A protein surface that mixes carboxylates, arginines and aromatic rings poses a chemical problem: a binder must displace water from charged and nonpolar groups alike, and offer each something in return. Such a site, on a nucleotidyltransferase domain-containing protein from the Rhizobium/Agrobacterium group, was the target of a 67-residue helical minibinder. All complexes were modeled, and all binding outcomes were predicted from those models rather than measured.

Target sequence: MTLEERIADAISKAITVTGTMASMDVEILVIGSLAEGRFQEHSDLDFLVRHCPQHLIYAIEGKIEDIVHPFKFDVVYENEIPAHRLDRFTRHAIDARELAERDLPTLGR

Starting binder: SAREELAALVRRLIEQGFDSDDEIRRERFALRKQRIIRDGAQAPELTAEQVEQLIRMARRALDEAAQ

Modelled complex:
Amino acid sequence: MTLEERIADAISKAITVTGTMASMDVEILVIGSLAEGRFQEHSDLDFLVRHCPQHLIYAIEGKIEDIVHPFKFDVVYENEIPAHRLDRFTRHAIDARELAERDLPTLGR
Amino acid sequence: SAREELAALVRRLIEQGFDSDDEIRRERFALRKQRIIRDGAQAPELTAEQVEQLIRMARRALDEAAQ
Repeated sequence: MTLEERIADAISKAITVTGTMASMDVEILVIGSLAEGRFQEHSDLDFLVRHCPQHLIYAIEGKIEDIVHPFKFDVVYENEIPAHRLDRFTRHAIDARELAERDLPTLGR
Repeated sequence: SAREELAALVRRLIEQGFDSDDEIRRERFALRKQRIIRDGAQAPELTAEQVEQLIRMARRALDEAAQ
């Protein structure tokens, strides 16, 4: 699998995550190397949860894991980020569908 | 028991660093670690399902750190 194919797969799975989370009233964005345009063969899928009902925090990670397999992933919750670190975590945050528009037309789809 | 397993994973995680040149990745790991440790300390008040999810989260964090 080429890096370009791997990026497309990552973005596709991130879109599925976004839709699945939205159906549960959970707002989630893509962060990390995928959002920043520096995704590599060893890169994880990293997500920022902007809104999540408290009782769902433990449940959503299992669902994300099932969707993104075999990619490794991490989830950061915005309300747990100290204020002085917030900008570093959020400045590149992007909705997966916007990410697809940015990167997949370049790859020919 | 599941609660005993979670306590053991939390102790391993407390001692676990994340070795990366990327400061943001180190900070993301630190936040994930802090959440697992905080919630693990509340294990008596968690449901069995919540404890199982914390175990999965802790194992993933330890596996990531080992890479």

The binder's second and third helices faced the site. Each trial introduced one or two replacements into the baseline, the best binder found up to that point.

Trial 1 introduced R28K in the second helix, where arginine had formed a salt bridge with target Asp46 and rested against Val76 and Phe89. When placed in the baseline, R28K left predicted binding about where it was and was not kept. Lysine preserved these contacts and also paired with target Asp74, suggesting that either long, positive side chain could serve.

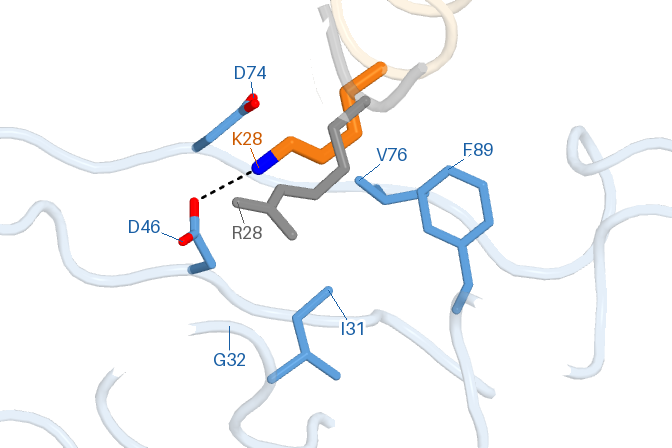
R28K near target Asp46, Asp74, Val76 and Phe89, with the old side chain in gray, the new one in orange and target residues in blue. Each close-up shows one of several predicted models, with close polar atoms joined by dashes; the text goes by what most predictions agree on, which may be fewer bonds.

Trial 2 combined P44R and E64R. Binder Pro44 had no steady target contact, while Glu64, in the third helix, lay near the like charges of target Asp44 and Asp74. The predicted consequence for complex formation was a gain, and the pair entered the baseline. Arg64 formed salt bridges with both aspartates and a hydrogen bond to the target's Phe73 backbone; Arg44 made no steady contact. Relief of repulsion was a plausible cause, although neither replacement was tested alone.

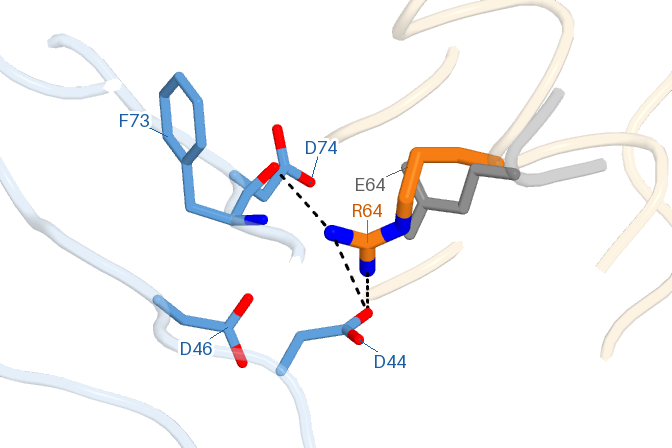
E64R with target Asp44, Asp46, Phe73 and Asp74.

Trial 3 applied R35N to a second-helix arginine that touched target Ile57 and paired with Glu80. As a result, predicted affinity was lost, and the baseline stood. Asparagine offered only a hydrogen bond to Glu80, probably a poor substitute for arginine's charge and reach.

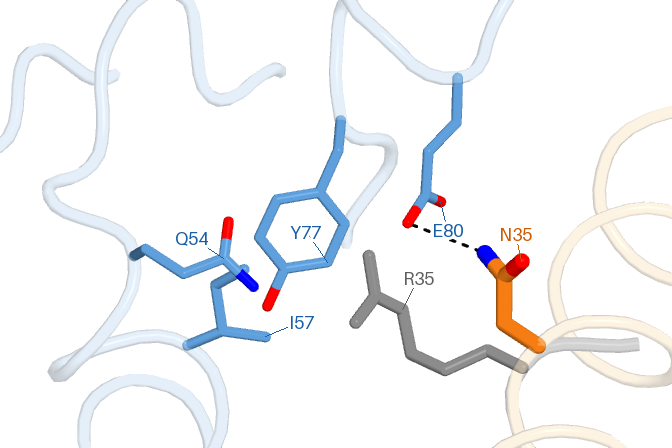
R35N with target Ile57, Tyr77 and Glu80.

Trial 4 changed the same arginine by R35E and added L54Y, at a third-helix leucine lying against target Tyr58. Placed in the baseline, the pair shifted predicted binding very unfavorably and was discarded. No reliable bound arrangement emerged. A carboxylate facing target Glu80 may have been repelled, but the bulkier tyrosine could also have interfered.

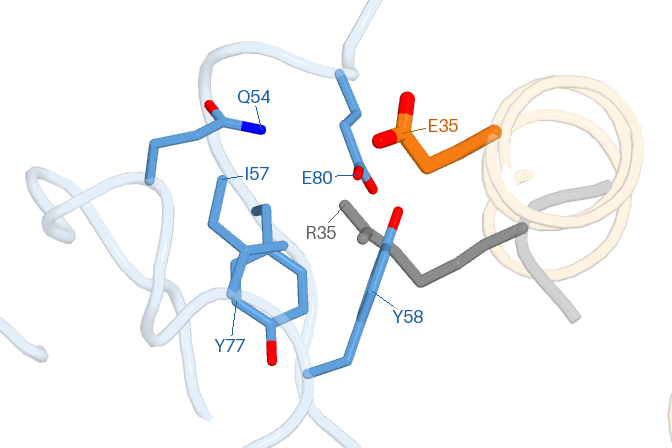
R35E with target Ile57, Tyr58, Tyr77 and Glu80.

Trial 5 tested E23R, at a second-helix glutamate paired with target Arg88. The modeled consequence for complex formation was no clear difference, and Glu23 stayed. Arginine lay against Arg88 despite their like charges, suggesting that the original salt bridge contributed little.

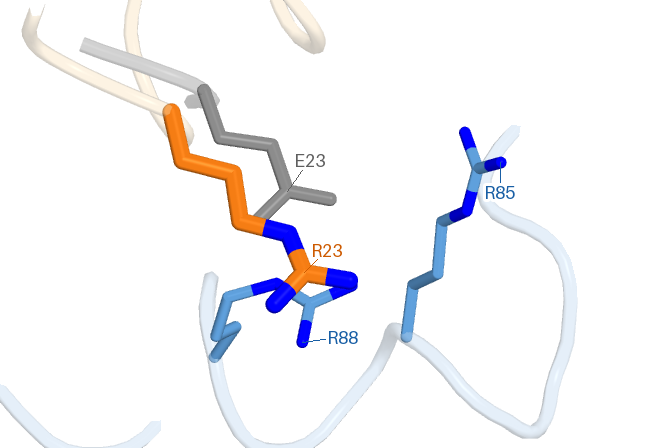
E23R with target Arg85 and Arg88.

Trial 6 combined R32S and R60E. Both binder arginines had paired with target Glu61, and Arg60 also met Glu65 and Phe73. As a result, much predicted affinity was lost, and neither replacement was kept. The binder could not be placed with confidence. Removing one positive charge and reversing another beside these glutamates was a likely cause.

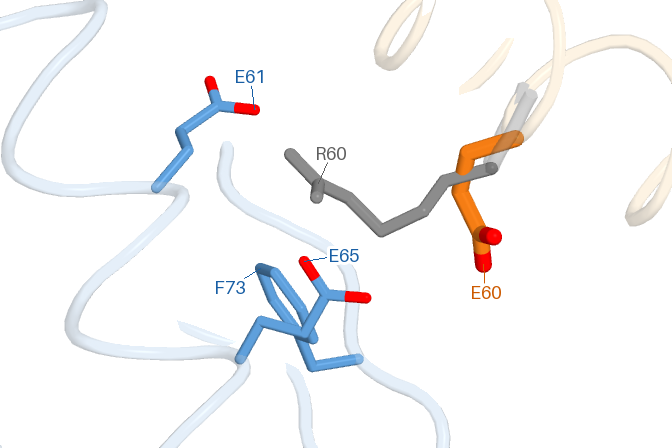
R60E with target Glu61, Glu65 and Phe73.

Trial 7 introduced D39L late in the second helix, where aspartate had touched and hydrogen-bonded to target Tyr58. In the baseline, D39L shifted predicted binding very favorably and was carried forward. Leucine gave up the hydrogen bond but still lay against the tyrosine. It probably covered the ring without the cost of stripping water from a carboxylate, and it also removed a negative charge near an acidic surface.

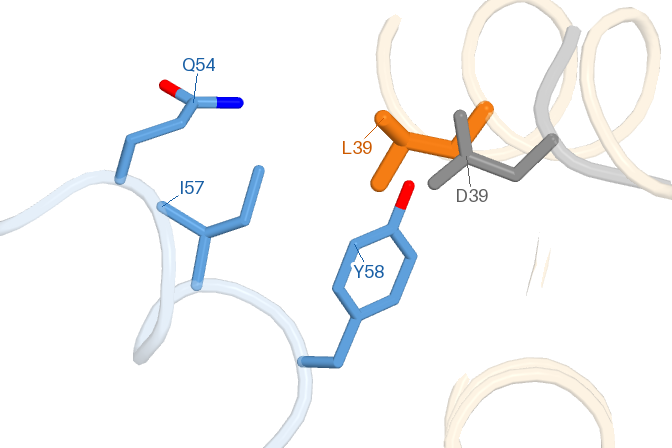
D39L with target Gln54, Ile57 and Tyr58.

Trial 8 combined R35F and L39K. In the new baseline, binder Arg35 paired with target Glu61 and Glu80, hydrogen-bonded to the Val75 backbone and touched Tyr77; Leu39 covered Tyr58. The predicted consequence was a loss, and the pair was dropped. Phe35 touched Ile57 and Glu80 but could not reproduce the polar bonds, while Lys39 brought a charge to Tyr58. Either could have been responsible.

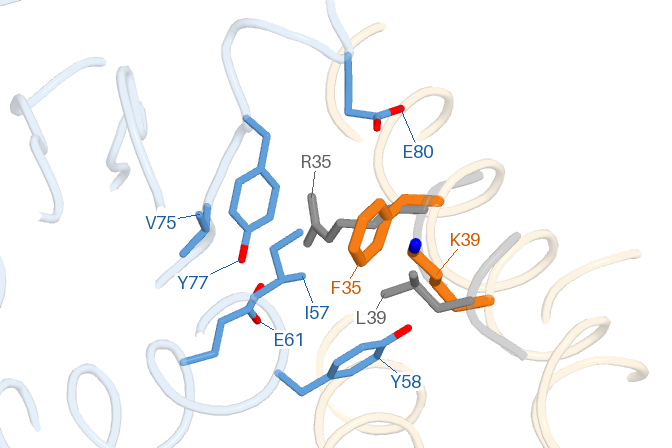
R35F and L39K with target Tyr58, Glu61, Val75, Tyr77 and Glu80.

Trial 9 applied L39F to the same leucine on target Tyr58. As a result, modeled affinity fell, and leucine remained. Phenylalanine reached target Ile57 as well as Tyr58, so the contacts did not explain the loss; a rigid ring may simply have fitted less well.

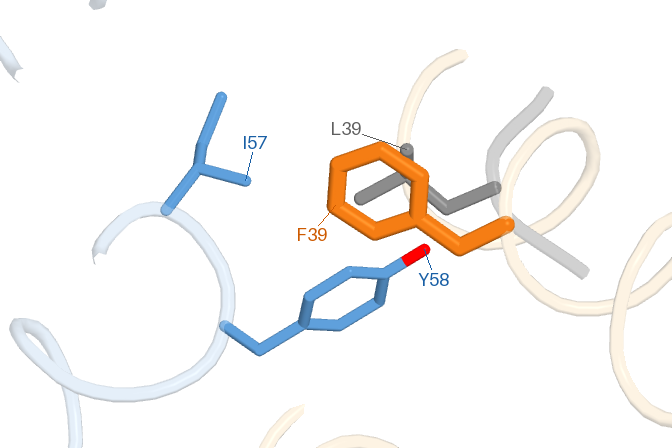
L39F with target Ile57 and Tyr58.

Trial 10 tested L31I, at a second-helix leucine resting on target Phe89. Placed in the baseline, it left predicted binding essentially unchanged and was not adopted. Isoleucine kept Phe89 and also touched target Glu80 and Ile81, while binder Glu27 lost its salt bridge to Arg88. Either aliphatic shape appeared adequate.

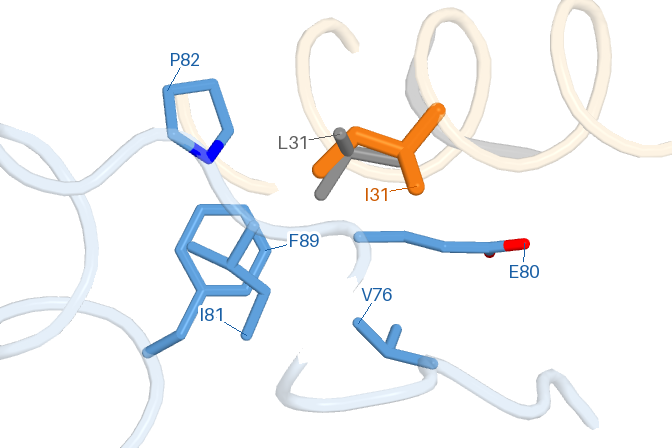
L31I with target Glu80, Ile81 and Phe89.

Trial 11 combined R32K and R64M. Binder Arg32 had paired with target Asp74, and Arg64 with Asp44 and Asp74. The computed consequence for complex formation was little difference, and both arginines stayed. Lys32 paired with Glu61 and Asp74, whereas Met64 merely lay against Asp74. Unless lysine compensated, avoiding an acid at position 64 may have mattered more than forming salt bridges there.

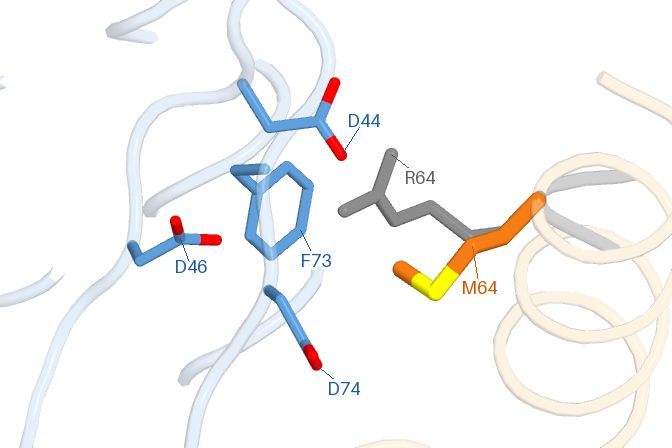
R64M with target Asp44, Asp46, Phe73 and Asp74.

Trial 12 introduced L39S and Q50W, at two binder residues that touched target Tyr58. As a result, predicted affinity dropped sharply, and the pair was rejected. Ser39 hydrogen-bonded to Tyr58, and Trp50 lay against target His55 and Tyr58. These contacts apparently did not make up for leucine's nonpolar cover, although tryptophan may itself have been unfavorable.

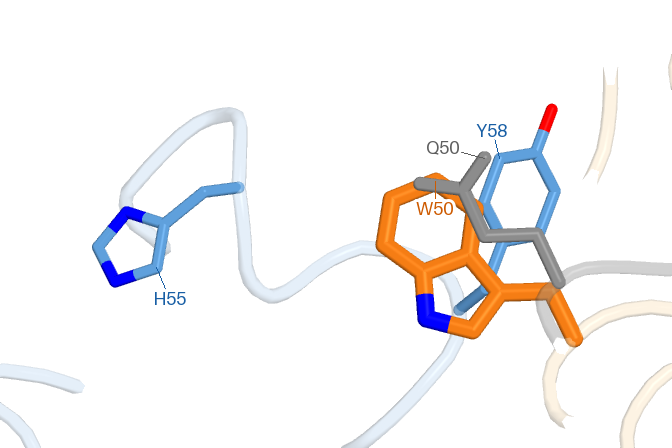
Q50W with target His55 and Tyr58.

Trial 13 applied R32D to the second-helix arginine paired with target Asp74. In the baseline, this replacement shifted modeled binding unfavorably and was not retained. Aspartate sat close to both Glu61 and Asp74 of the target, presumably turning attraction into repulsion.

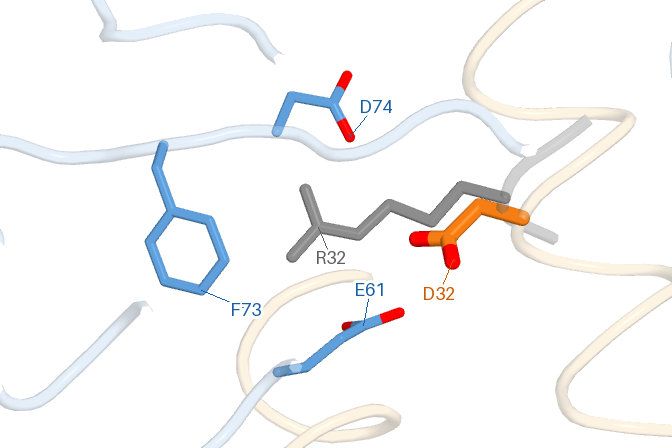
R32D with target Glu61, Phe73 and Asp74.

Trial 14 combined L31T and R60E. Binder Leu31 had touched target Phe89, and Arg60 had met Glu61, Glu65 and Phe73. The predicted consequence was a large loss, so the baseline stood. Modeling gave no trustworthy complex, as in the earlier trial containing R60E. The recurrence cast suspicion on an acid at position 60, though the smaller, polar threonine may have contributed.

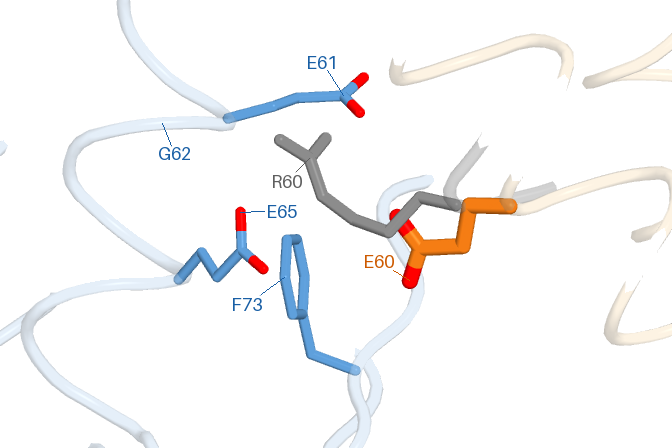
R60E with target Glu61, Gly62, Glu65 and Phe73.

Trial 15 introduced E27N and R38A in the second helix. Binder Glu27 had paired with target Arg85 and Arg88 and touched Phe89; binder Arg38 had paired with Glu80. As a result, predicted affinity was greatly reduced, and both were discarded. Asn27 still touched Phe89 and hydrogen-bonded to Arg85, while Ala38 made no steady contact. The lost charge pairing probably mattered, but its cost could not be divided between the positions.

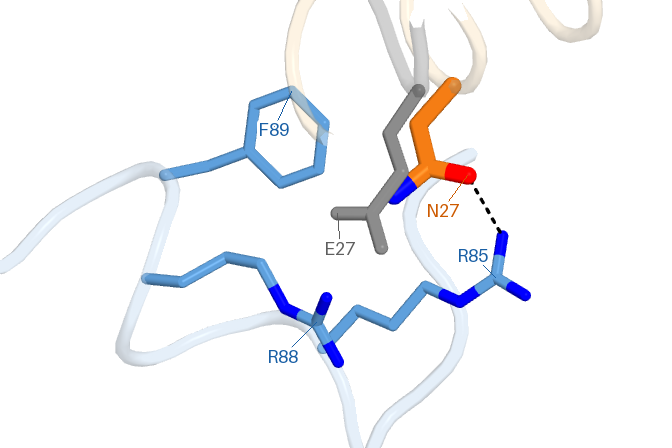
E27N with target Arg85, Arg88 and Phe89.

Trial 16 combined R35N, at the arginine linking target Glu61, Val75, Tyr77 and Glu80, with L46Y, at a binder loop leucine touching target Tyr58. Placed in the baseline, the pair shifted predicted binding very unfavorably and was dropped. Asn35 only grazed Glu80, and Tyr46 had no steady target contact. R35N alone had been unfavorable in an earlier baseline, so it probably explained part of the loss.

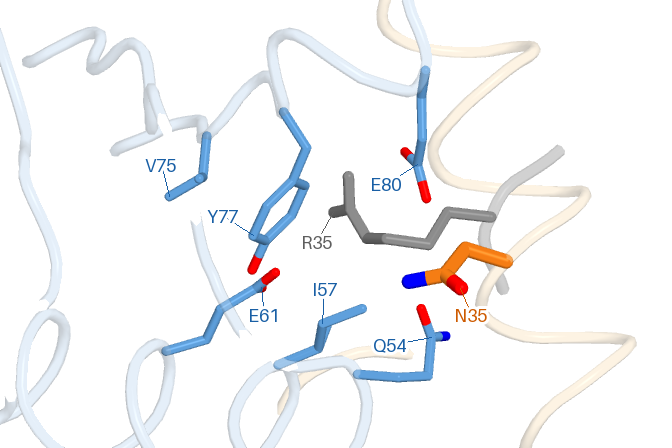
R35N with target Glu61, Val75, Tyr77 and Glu80.

Trial 17 combined I24E and L39M, at second-helix residues resting on target Arg88 and Tyr58, respectively. The modeled consequence for complex formation was a loss, and neither was kept. Glu24 paired with the target's Arg38 but approached the like charge of its Glu36; Met39 touched Ile57 and Tyr58. Repulsion, lost packing on Arg88 or methionine's flexibility could each have contributed.

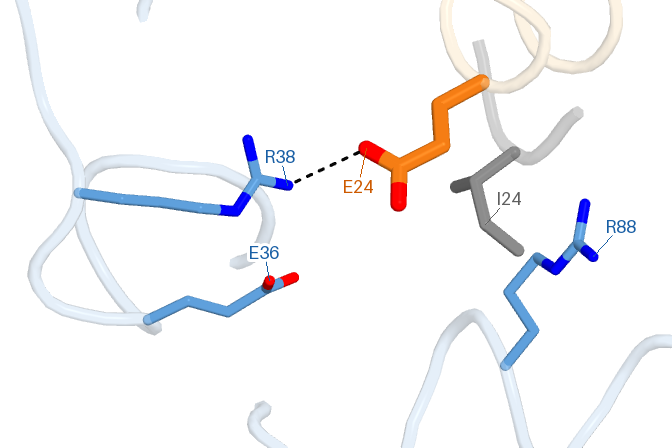
I24E with target Glu36, Arg38 and Arg88.

Trial 18 introduced I24F and R60Y. Binder Ile24 had touched target Arg88, while Arg60 had paired with Glu61 and Glu65 and touched Phe73. As a result, predicted affinity was gained, and both entered the baseline. Phe24 lay against Arg88 and Phe89. Tyr60 lay against Glu65 and Phe73 and hydrogen-bonded to the Phe73 backbone, while binder Arg32 paired with Glu61. Aromatic packing seemed to outweigh the lost salt bridges, including those from binder Glu23 and Glu27 to Arg88, although neither replacement could be credited alone.

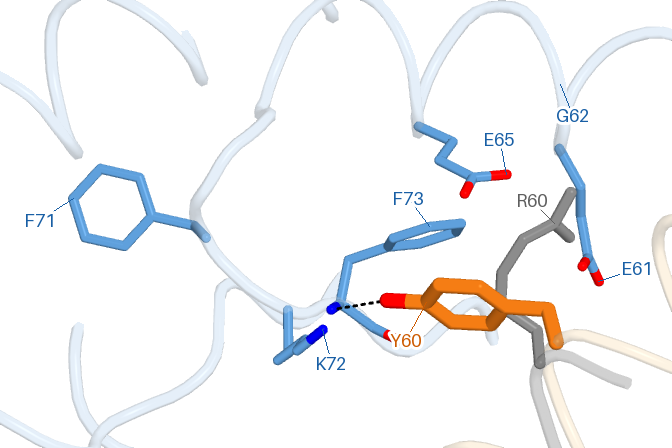
R60Y with target Glu61, Glu65, Lys72 and Phe73.

This design was the best overall. It carried I24F, D39L, P44R, R60Y and E64R, had a confidently modeled interface and was predicted to bind far better than the starting binder.

Final binder: SAREELAALVRRLIEQGFDSDDEFRRERFALRKQRIIRLGAQARELTAEQVEQLIRMARYALDRAAQ

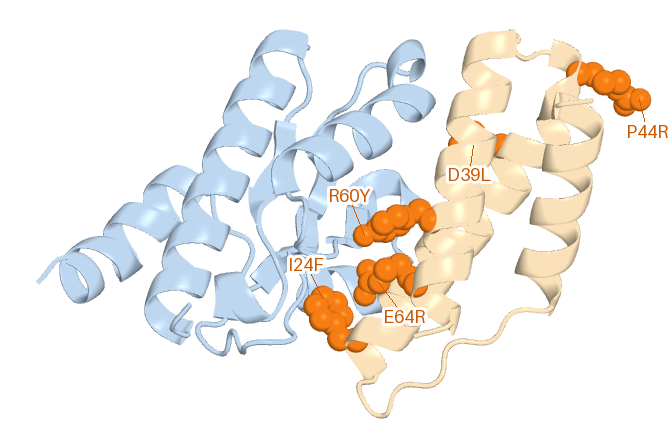
The whole final complex, with the target in pale blue, the binder in pale orange and side chains that differ from the start as orange spheres.

Taken together, the predictions favored long, positive side chains facing the target's acids: arginine at binder position 35 for Glu61 and Glu80, and arginine or lysine at 28 and 32 around Asp46, Asp74 and Glu61. Arginine suited position 64, although methionine was tolerated alongside R32K. Binder Glu27 and Arg38, paired with target Arg85 and Glu80, were best not removed together.

Around these charges, the predictions favored nonpolar cover: leucine at 39 on target Tyr58, leucine or isoleucine at 31 on Phe89 and, as a pair, phenylalanine at 24 and tyrosine at 60 against Phe89 and Phe73. They disfavored acids at 32 and 39, asparagine at 35 and phenylalanine at 39. On the weaker evidence of paired replacements, acids at 24, 35, 60 and 64 were also best avoided.